Fitting antibody loops to a helical protein surface

A helical surface that mixes greasy, polar and charged side chains poses a chemical problem: covering the greasy ones strips water from their neighbours, which then need new partners. The surface here belonged to a hemerythrin-like metal-binding protein from Clostridium, and the binder was an antibody Fv. All the structures and binding effects described were computed, not measured.

Target sequence: MKLIWEKSLEIGYPDIDNQHKELLERINYFFESVNSGATKEEVIRILDFLEKYTNDHCKLEEEIQRKYNYGKYNQQCIQHQVFRNHLQDIRYIYESYGVTGAVINYMQQKILDFWNYHIQKLDKDFGRFLKEKCKVTI

Starting binder: VH: QVQLQQPGTDLVKPGASVKLSCKASGYNIERNYLHWVKQRPGQGLEWIGNILDLIEHLNQNEKFKNKATLTVDKSSSTAYMHLSSLTSEDSAVYYCAILFTTPFYWGQGTTLTVSS VL: DIVMTQSQKFMSTSVGDRVSVTCKASQNIGFRLAWYQQKPGQSPKALIYSAAIRASGVPDRFTGSGSGTDFTLTISDVQSEDLTEYFCEQDNPFRLTFGGGTKLEIK

Computed backbone of the complex, before any changes:
């Protein structure tokens, strides 16, 4: 499984778009490692990256969304918190039940759900909002 | 639209077994924890257990380990809870739920009456 | 097991008042706490999750606060339909526990 970066995914704010590209590259690296038999260390590494990334990226998005009074700000906050909770639950499952094909498949599903909902739905709507706002002021 | 459908009532005799159902529509039931919760009349909520079918992960309140067995039939998108050796203490409303998602989903509950 | 305690089983209030329902966890659970409302004969309805995040469609008069072991659901400008029962729940998906409930009644 491999995520493809397409121009249509760009929201038009370089710092956010660059963070989304980095996220895609790290997700694809993890998916490739699964195909070749992900190690415990690789699973921990992607979980650590996602926790840090989610915190830093969400702070940036929330700051920009507040600055421009984006109406779906609360929904973004909820989704970021839900994803962070899912990452903590995955870490518990992994530490309690080990690295199995089923656990890794569950991880991939949750990561993919976050990418699809966050990038392809919520941030596209945010990007459309910024383009409309920025025609006048940025 | 996501719905969890449960039969409204079930009446059984002491000592029997029953299989309670929870059918999900508009949702892939195997991909999240499906929880079962007991509520006796006039009492609070008591968690029985859950199942995440995708990874065959079952968690259960120790109090119910010899009472309840949880399964999922993914082909029918239906979760089941088998209750054995029924007594009057098993008379309660039983809910299925998908929790800690956006939004939370609760079934309407099945009222089980265990009566001679 | 994480024991969730709602020390007040019943609370009296009036329409228009501000009331606070409390919940205490037997150990630090961070922000992993949900609040539910349950009307007679109905399934529970989620109000708050992650201690303070209002569920979709829930009126602004419901607010959640706290972290760690001490949590509060505050209802401002109480409405007649709010005079029902409230439960807290810690959200460890591997072993859920509920508070005993708090019933709000007309004063």
């Amino acid at each position: 499984m491999k995520l493809i970066w397409e121009k249509s995914l760009e929201i038009g704010y370089p710092d956010i778009d660059n963070q989304h590209k980095e996220l895609l590259e790290r997700i694809n690296y993890f998916f490739e490692s699964v195909n070749s038999g992900a190690t415990k260390e690789e699973v921990i590494r992607i979980l650590d990256f996602l926790e840090k990334y989610t915190n830093d990226h969400c702070k940036l998005e929330e700051e920009i969304q507040r600055k421009y009074n984006y109406g779906k700000y609360n929904q973004q906050c909820i989704q970021h918190q839900v994803f962070r909770n899912h990452l903590q639950d995955i870490r518990y499952i992994y530490e309690s039940y080990g690295v199995t094909g089923a656990v890794i498949n569950y991880m991939q599903q949750k990561i993919l759900d976050f990418w699809n909902y966050h990038i392809q739905k919520l941030d596209k709507d945010f990007g459309r909002f910024l383009k409309e706002k920025c025609k006048v002021t940025i | 639209q996501v719905q969890l459908q449960q039969p409204g009532t079930d009446l059984v005799k002491p000592g029997a077994s029953v299989k309670l159902s929870c059918k999900a529509s508009g949702y892939n039931i195997e991909r999240n924890y499906l929880h079962w919760v007991k509520q006796r009349p006039g009492q609070g909520l008591e968690w029985i257990g859950n199942i995440l079918d995708l990874i065959e992960h079952l968690n259960q309140n120790e109090k119910f380990k010899n009472k309840a067995t949880l399964t999922v039939d993914k082909s029918s998108s239906t979760a089941y809870m088998h209750l054995s050796s029924l007594t009057s203490e098993d008379s309660a409303v039983y809910y299925c739920a998908i929790l800690f998602t956006t939004p939370f989903y609760w079934g309407q509950g099945t009222t089980l009456t265990v009566s001679s | 097991d994480i024991v969730m305690t709602q020390s007040q089983k019943f609370m009296s209030t009036s329409v228009g008042d501000r009331v606070s329902v409390t919940c205490k966890a037997s150990q630090n659970i961070g922000f992993r706490l949900a609040w539910y409302q349950q009307k007679p004969g109905q399934s529970p309805k989620a109000l708050i999750y992650s201690a303070a995040i209002r569920a979709s469609g829930v009126p602004d008069r419901f607010t959640g606060s706290g972290s760690g072991t001490d949590f509060t659901l505050t209802i401002s400008d109480v409405q007649s339909e709010d005079l029902t029962e409230y439960f807290c729940e810690q959200d460890n998906p591997f072993r859920l526990t509920f508070g005993g409930g708090t019933k709000l009644e007309i004063k």

H: and L: mark the binder's heavy and light chains, each numbered sequentially, and residues without a prefix are the target's. A script chose the mutations, always applying them to the incumbent, the best design so far. The starting binder had no reliable pose, so its contacts were unknown.

Design 1. L:p.Ser50Gly + L:p.Asp91Thr removed a hydroxyl from CDR-L2 and a negative charge from CDR-L3. With these changes, the binder was predicted to bind about as well as before. L:Gly50 grazed Ile78 and Val82, while L:Thr91 found no lasting partner, so there was apparently little to gain. The incumbent stayed.

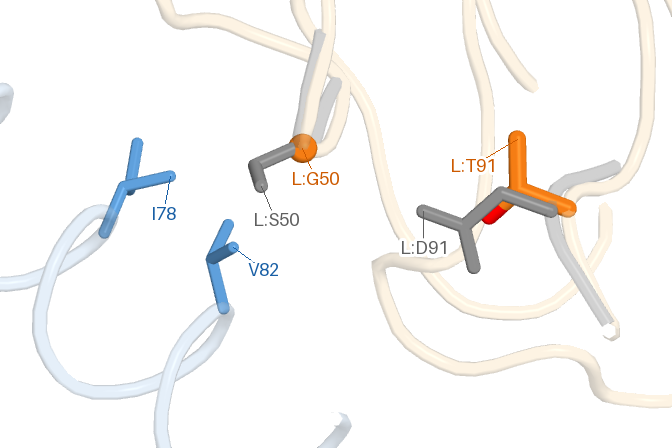
L:p.Ser50Gly + L:p.Asp91Thr near Ile78 and Val82, with the old binder laid onto the new pose, old side chains gray, new ones orange and target residues blue. Only one of the repeated predictions is pictured each time, with dashes for its possible hydrogen bonds; the text goes by what most predictions agree on, which may be fewer bonds.

Design 2. H:p.Leu54Tyr + L:p.Phe31Trp put larger aromatic groups into CDR-H2 and CDR-L1. The variant's predicted affinity fell relative to the incumbent. Big rings can bury plenty of surface, but no dependable pose emerged to show what either did. Both were dropped.

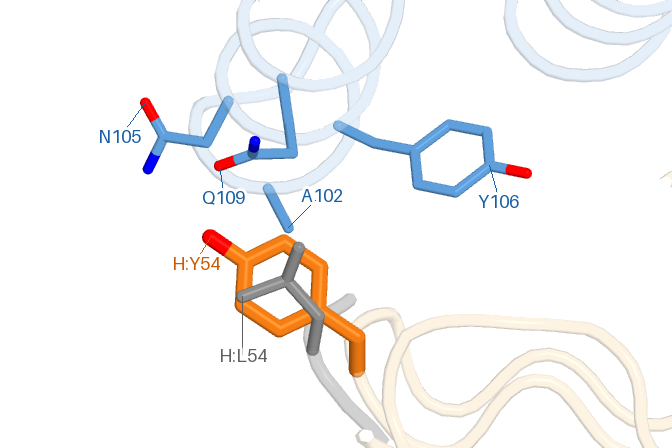
H:p.Leu54Tyr with Ala102, Asn105, Tyr106 and Gln109.

Design 3. H:p.Arg31Val + L:p.Phe94Trp took a positive charge from CDR-H1 and enlarged a ring in CDR-L3. Swapping these in left a weaker binder in the prediction. The pose remained uncertain, so neither mutation could be singled out, and neither was kept.

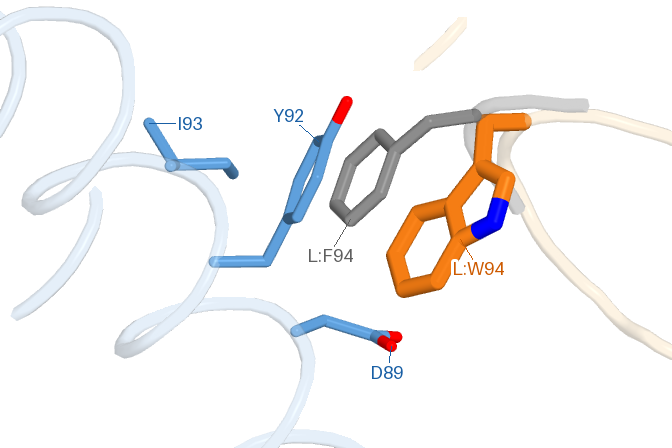
L:p.Phe94Trp with Asp89, Tyr92 and Ile93.

Design 4. H:p.His57Pro replaced an imidazole in CDR-H2 with a ring that locks the backbone. The computed consequence for complex formation was a loss. Proline may have constrained the loop awkwardly, though there was no trustworthy pose to check this against. The histidine stayed.

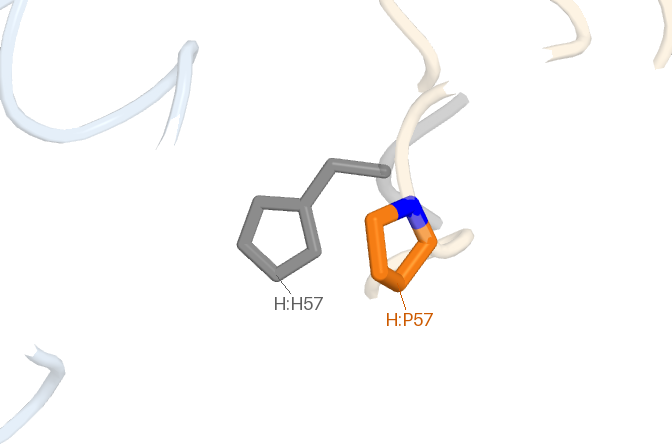
H:p.His57Pro, with the old binder laid onto the new pose and no target residue close enough to draw.

Design 5. H:p.Asn59Phe + L:p.Asp91Gln made a polar CDR-H2 position aromatic and neutralized the acid in CDR-L3. Carrying them, the binder was expected to attach less firmly. Its placement was again too uncertain for contacts to explain why, and the pair was discarded.

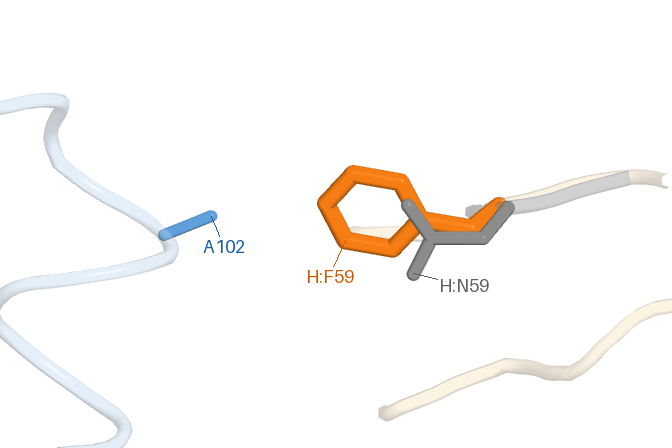
H:p.Asn59Phe near Ala102, with the old binder laid onto the new pose.

Design 6. H:p.Ile55Phe + L:p.Arg32Leu exchanged a branched CDR-H2 side chain for a ring, and a CDR-L1 charge for hydrocarbon. This binder was predicted to bind worse than the incumbent. The greasier loops produced no settled pose, leaving the cause open, and the starting sequence held its place.

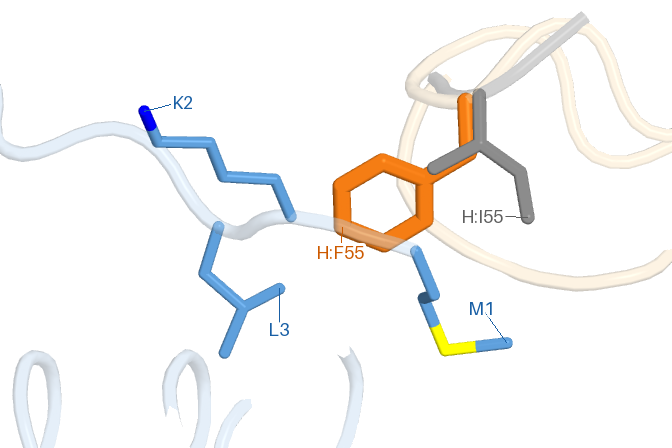
H:p.Ile55Phe near Met1, Lys2 and Leu3, with the old binder laid onto the new pose.

Design 7. L:p.Phe31Ser turned a bulky CDR-L1 ring, whose partners were unknown, into a small polar group. With this mutation, the binder was predicted to bind better. A pose could now be read, yet L:Ser31 made no persistent contact in it. Perhaps the ring had obstructed docking, which would also fit the poorer result for the tryptophan-containing design 2. This became the incumbent.

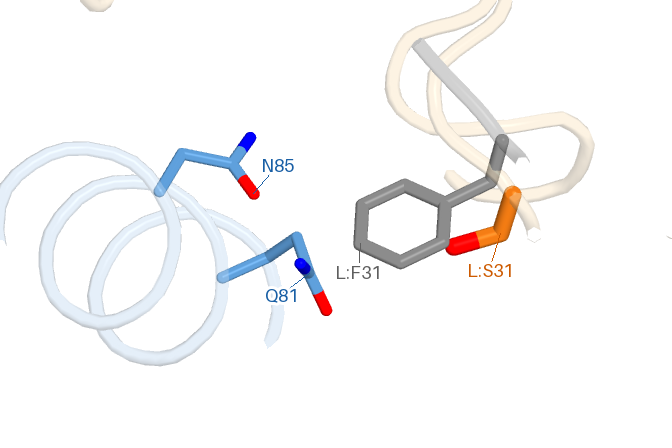
L:p.Phe31Ser with Gln81 and Asn85.

Design 8. H:p.His57Met + H:p.Thr101Val changed a histidine that hydrogen-bonded to Tyr97 and lay against it, along with a CDR-H3 threonine that had no regular partner. The variant's computed affinity rose above the incumbent's. H:Met57 gave up the hydrogen bond but rested against both Ile93 and Tyr97, and H:Val101 remained unengaged. Elsewhere, H:Arg31 gained a backbone hydrogen bond with Lys110. Flexible, nonpolar methionine plausibly suited that greasy patch, although its share of the gain was not isolated. Both mutations went forward.

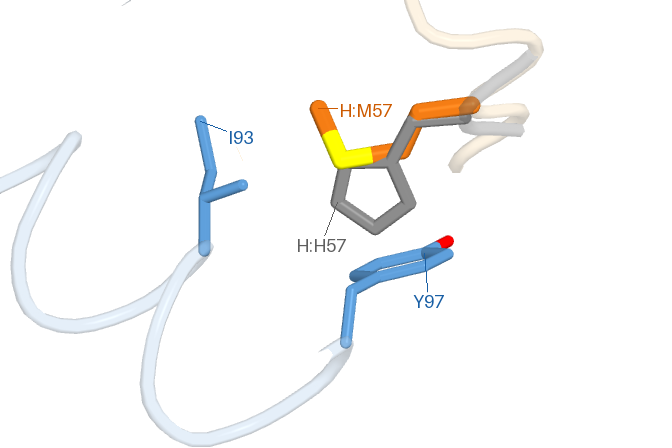
H:p.His57Met with Ile93 and Tyr97.

Design 9. H:p.Glu30Leu + H:p.Phe100Asp altered a CDR-H1 glutamate with no consistent contact and a CDR-H3 phenylalanine that made a backbone hydrogen bond with His86. Swapping them in gave a far stronger predicted binder. H:Asp100 kept that bond and also nestled against His86, while H:Thr102 came to rest on Val82. H:Leu30 found no steady partner. A short polar side chain may have let CDR-H3 sit closer, but the leucine could also have helped indirectly. The pair entered the incumbent.

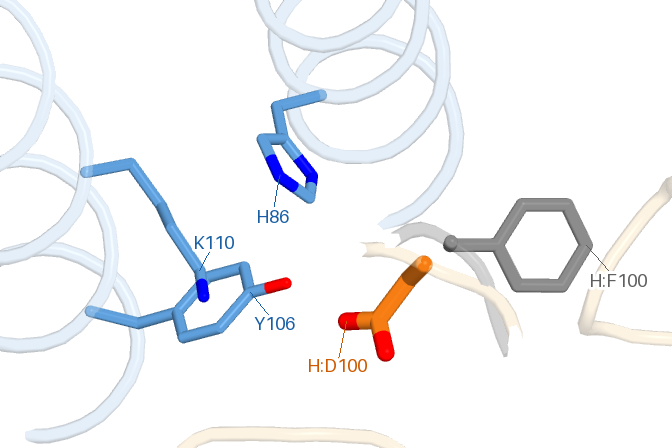
H:p.Phe100Asp with His86, Tyr106 and Lys110.

Design 10. H:p.Leu52Asn + H:p.Asp100Gln replaced a CDR-H2 leucine lying against Tyr106 and the aspartate that bonded and packed with His86. For complex formation, the prediction was a loss. H:Asn52 only brushed Tyr106, H:Gln100 retained just the backbone bond, and H:Ile55 left Ala102. A new hydrogen bond from H:Asn32 to Lys110 and packing of H:Leu54 on Gln109 apparently did not compensate. Looser packing at either mutated position could have been responsible, and neither mutation was retained.

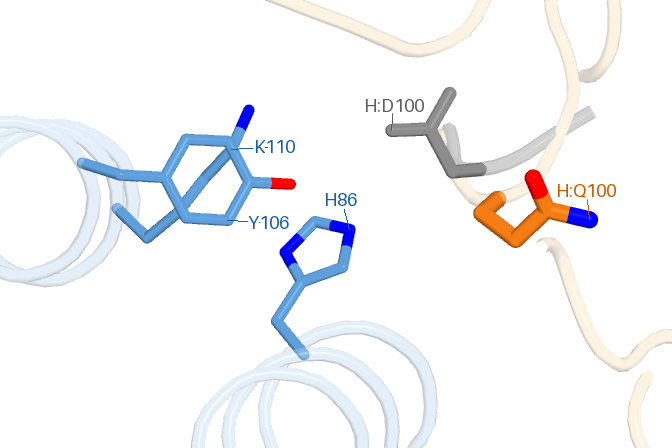
H:p.Asp100Gln with His86, Tyr106 and Lys110.

Design 11. L:p.Arg32Thr shortened an arginine that lay along Asn85, hydrogen-bonded to Gln88 and formed a salt bridge with Asp89. Carrying threonine, the binder was expected to attach far less firmly. It no longer had a reliable pose at all. Arginine offers reach, positive charge and several hydrogen-bond donors, a combination that probably anchored the light chain and that neither threonine nor the earlier leucine could supply. The arginine stayed.

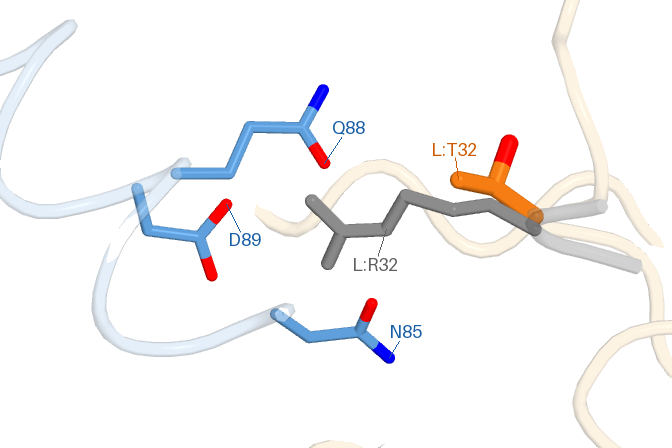
L:p.Arg32Thr with Asn85, Gln88 and Asp89, the variant laid onto the incumbent's pose.

Design 12. H:p.Leu54Ile + L:p.Arg54Trp changed a leucine resting on Tyr106 and a CDR-L2 arginine that skimmed Asn74 and Ile78. This binder was predicted to bind much like the incumbent. H:Ile54 preserved the Tyr106 contact, and L:Trp54 made a backbone hydrogen bond with Asn74. A similar hydrocarbon at one position and a peripheral change at the other probably altered little. Neither was adopted.

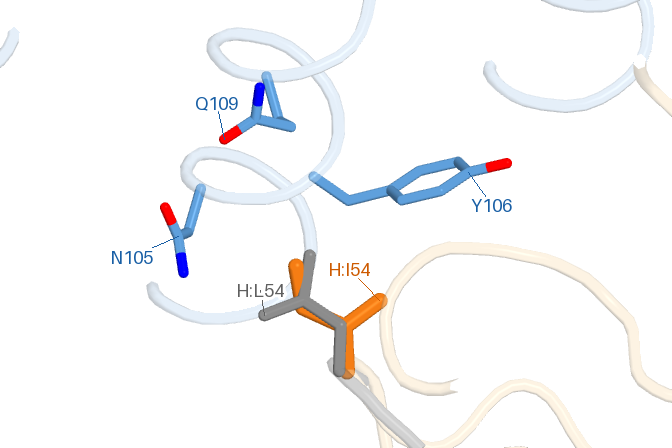
H:p.Leu54Ile with Asn105, Tyr106 and Gln109.

Design 13. H:p.Leu54Met + L:p.Phe94Tyr revisited the leucine on Tyr106 and added a hydroxyl to a ring that lay against Asp89, Tyr92 and Ile93. With both in place, predicted binding was about equally good. H:Met54 touched Asn105 as well as Tyr106, and L:Arg54 gained a backbone hydrogen bond with Asn74. L:Tyr94 hydrogen-bonded to Asp89 and kept its packing there and on Tyr92, but lost Ile93. The polar gains may simply have offset the lost nonpolar contact. The incumbent stood.

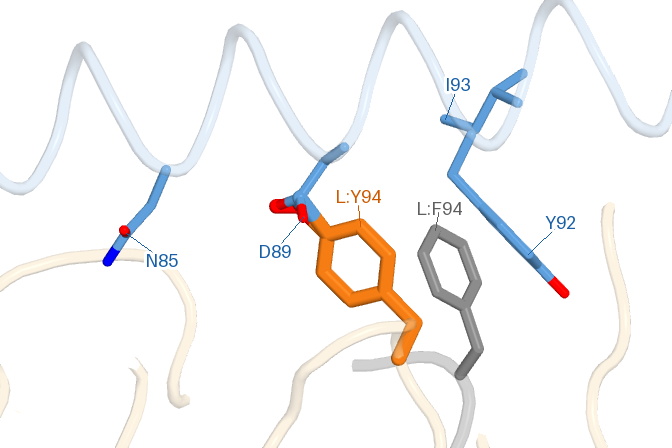
L:p.Phe94Tyr with Asn85, Asp89, Tyr92 and Ile93.

Design 14. H:p.Leu54His + L:p.Pro93Ser replaced that same leucine on Tyr106 and a CDR-L3 proline pressed against Asp89. The variant's modelled affinity dropped far below the incumbent's. H:His54 still met Tyr106, while L:Ser93 lay against Tyr92 instead of Asp89. These modest shifts did not explain so large a fall. Losing proline may have loosened the loop, or a polar ring may have suited H:54 less than leucine, isoleucine or methionine. Both mutations were rejected.

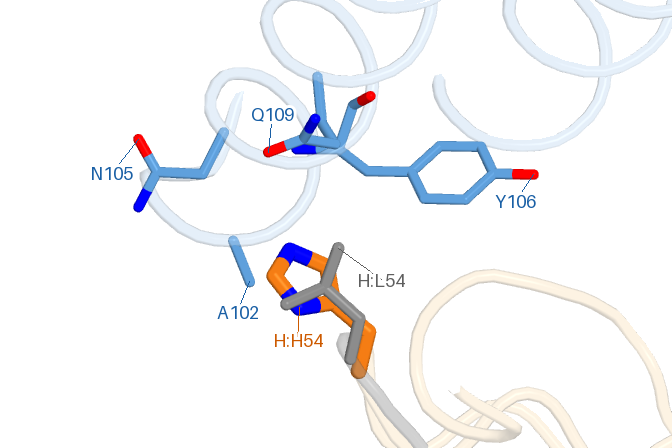
H:p.Leu54His with Ala102, Asn105, Tyr106 and Gln109.

Design 15. H:p.Arg31His + L:p.Arg32Thr removed two arginines. The first packed and hydrogen-bonded with Gln109, made a backbone bond with Lys110 and formed a salt bridge with Asp113; the second engaged Asn85, Gln88 and Asp89. The swap left a far weaker predicted binder. H:His31 kept the packing and backbone bond but lost the salt bridge and the Gln109 hydrogen bond, and L:Thr32 held nothing steadily. H:Tyr33 took up Asp89 as L:Pro93 and L:Phe94 left it, while H:Ile55 lost Tyr106 and L:Ile53 gained Asn74. Because the threonine alone had caused a large fall, the histidine's cost could not be judged. Both arginines stayed.

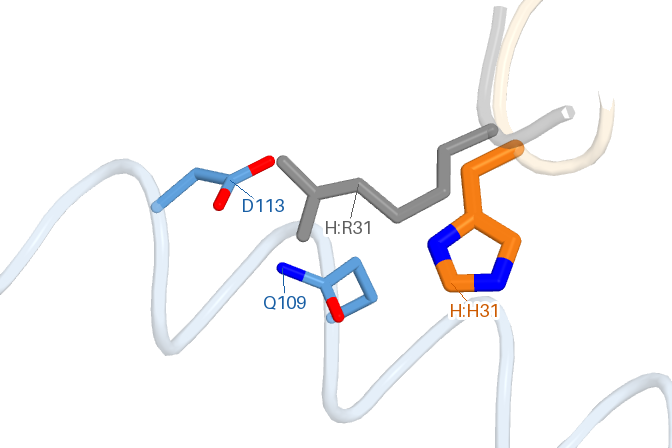
H:p.Arg31His with Gln109 and Asp113.

Design 16. H:p.Tyr33His shrank a CDR-H1 ring that made only glancing contact with Asp89, Ile93 and Tyr106. The computed effect on complex formation was little or no difference. H:His33 just brushed Tyr106, and H:Asn32 gained a hydrogen bond to Lys110. The position probably carried little of the interface, and the tyrosine was kept.

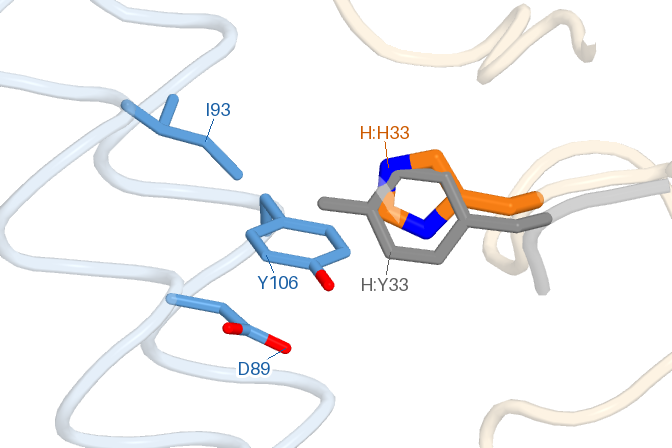
H:p.Tyr33His with Asp89, Ile93 and Tyr106.

The best overall was design 9, carrying H:p.Glu30Leu + H:p.His57Met + H:p.Phe100Asp + H:p.Thr101Val + L:p.Phe31Ser. It was predicted to bind far better than the start, with moderate confidence in its interface.

Final binder: VH: QVQLQQPGTDLVKPGASVKLSCKASGYNILRNYLHWVKQRPGQGLEWIGNILDLIEMLNQNEKFKNKATLTVDKSSSTAYMHLSSLTSEDSAVYYCAILDVTPFYWGQGTTLTVSS VL: DIVMTQSQKFMSTSVGDRVSVTCKASQNIGSRLAWYQQKPGQSPKALIYSAAIRASGVPDRFTGSGSGTDFTLTISDVQSEDLTEYFCEQDNPFRLTFGGGTKLEIK

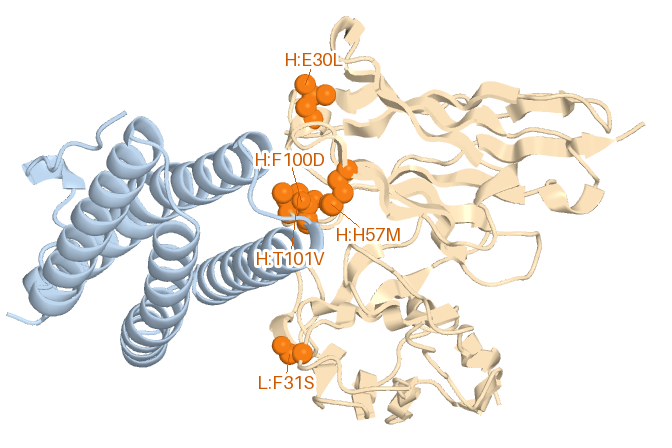
The whole final complex, with the target pale blue, the binder pale orange and side chains that differ from the start as orange spheres.

What did this target want? The predictions favored, most clearly, arginine at L:32 to meet Asp89 and Gln88. H:Arg31 made a second salt bridge, with Asp113, though it was never tested alone. They also favored nonpolar side chains at H:52, H:54, H:55 and H:57 over the patch formed by Ile93, Ala102 and Tyr106, with leucine, isoleucine and methionine all tolerated at H:54.

In CDR-H3, the preferred design placed a short aspartate at H:100 against His86, with H:Thr102 covering Ile78 and Val82 and hydrogen-bonding to Gln79. L:Tyr49, L:Ser50 and L:Ile53 lay along Cys77, Ile78 and Gln81. L:Pro93 packed on Asp89, and phenylalanine or tyrosine served at L:94 beside Tyr92.

The predictions argued against losing L:Arg32, against a bulky ring rather than serine at L:31, and against proline at H:57. Less certainly, since these changes came in pairs, they discouraged polar replacements at H:52 and H:54, lengthening H:Asp100 and giving up L:Pro93.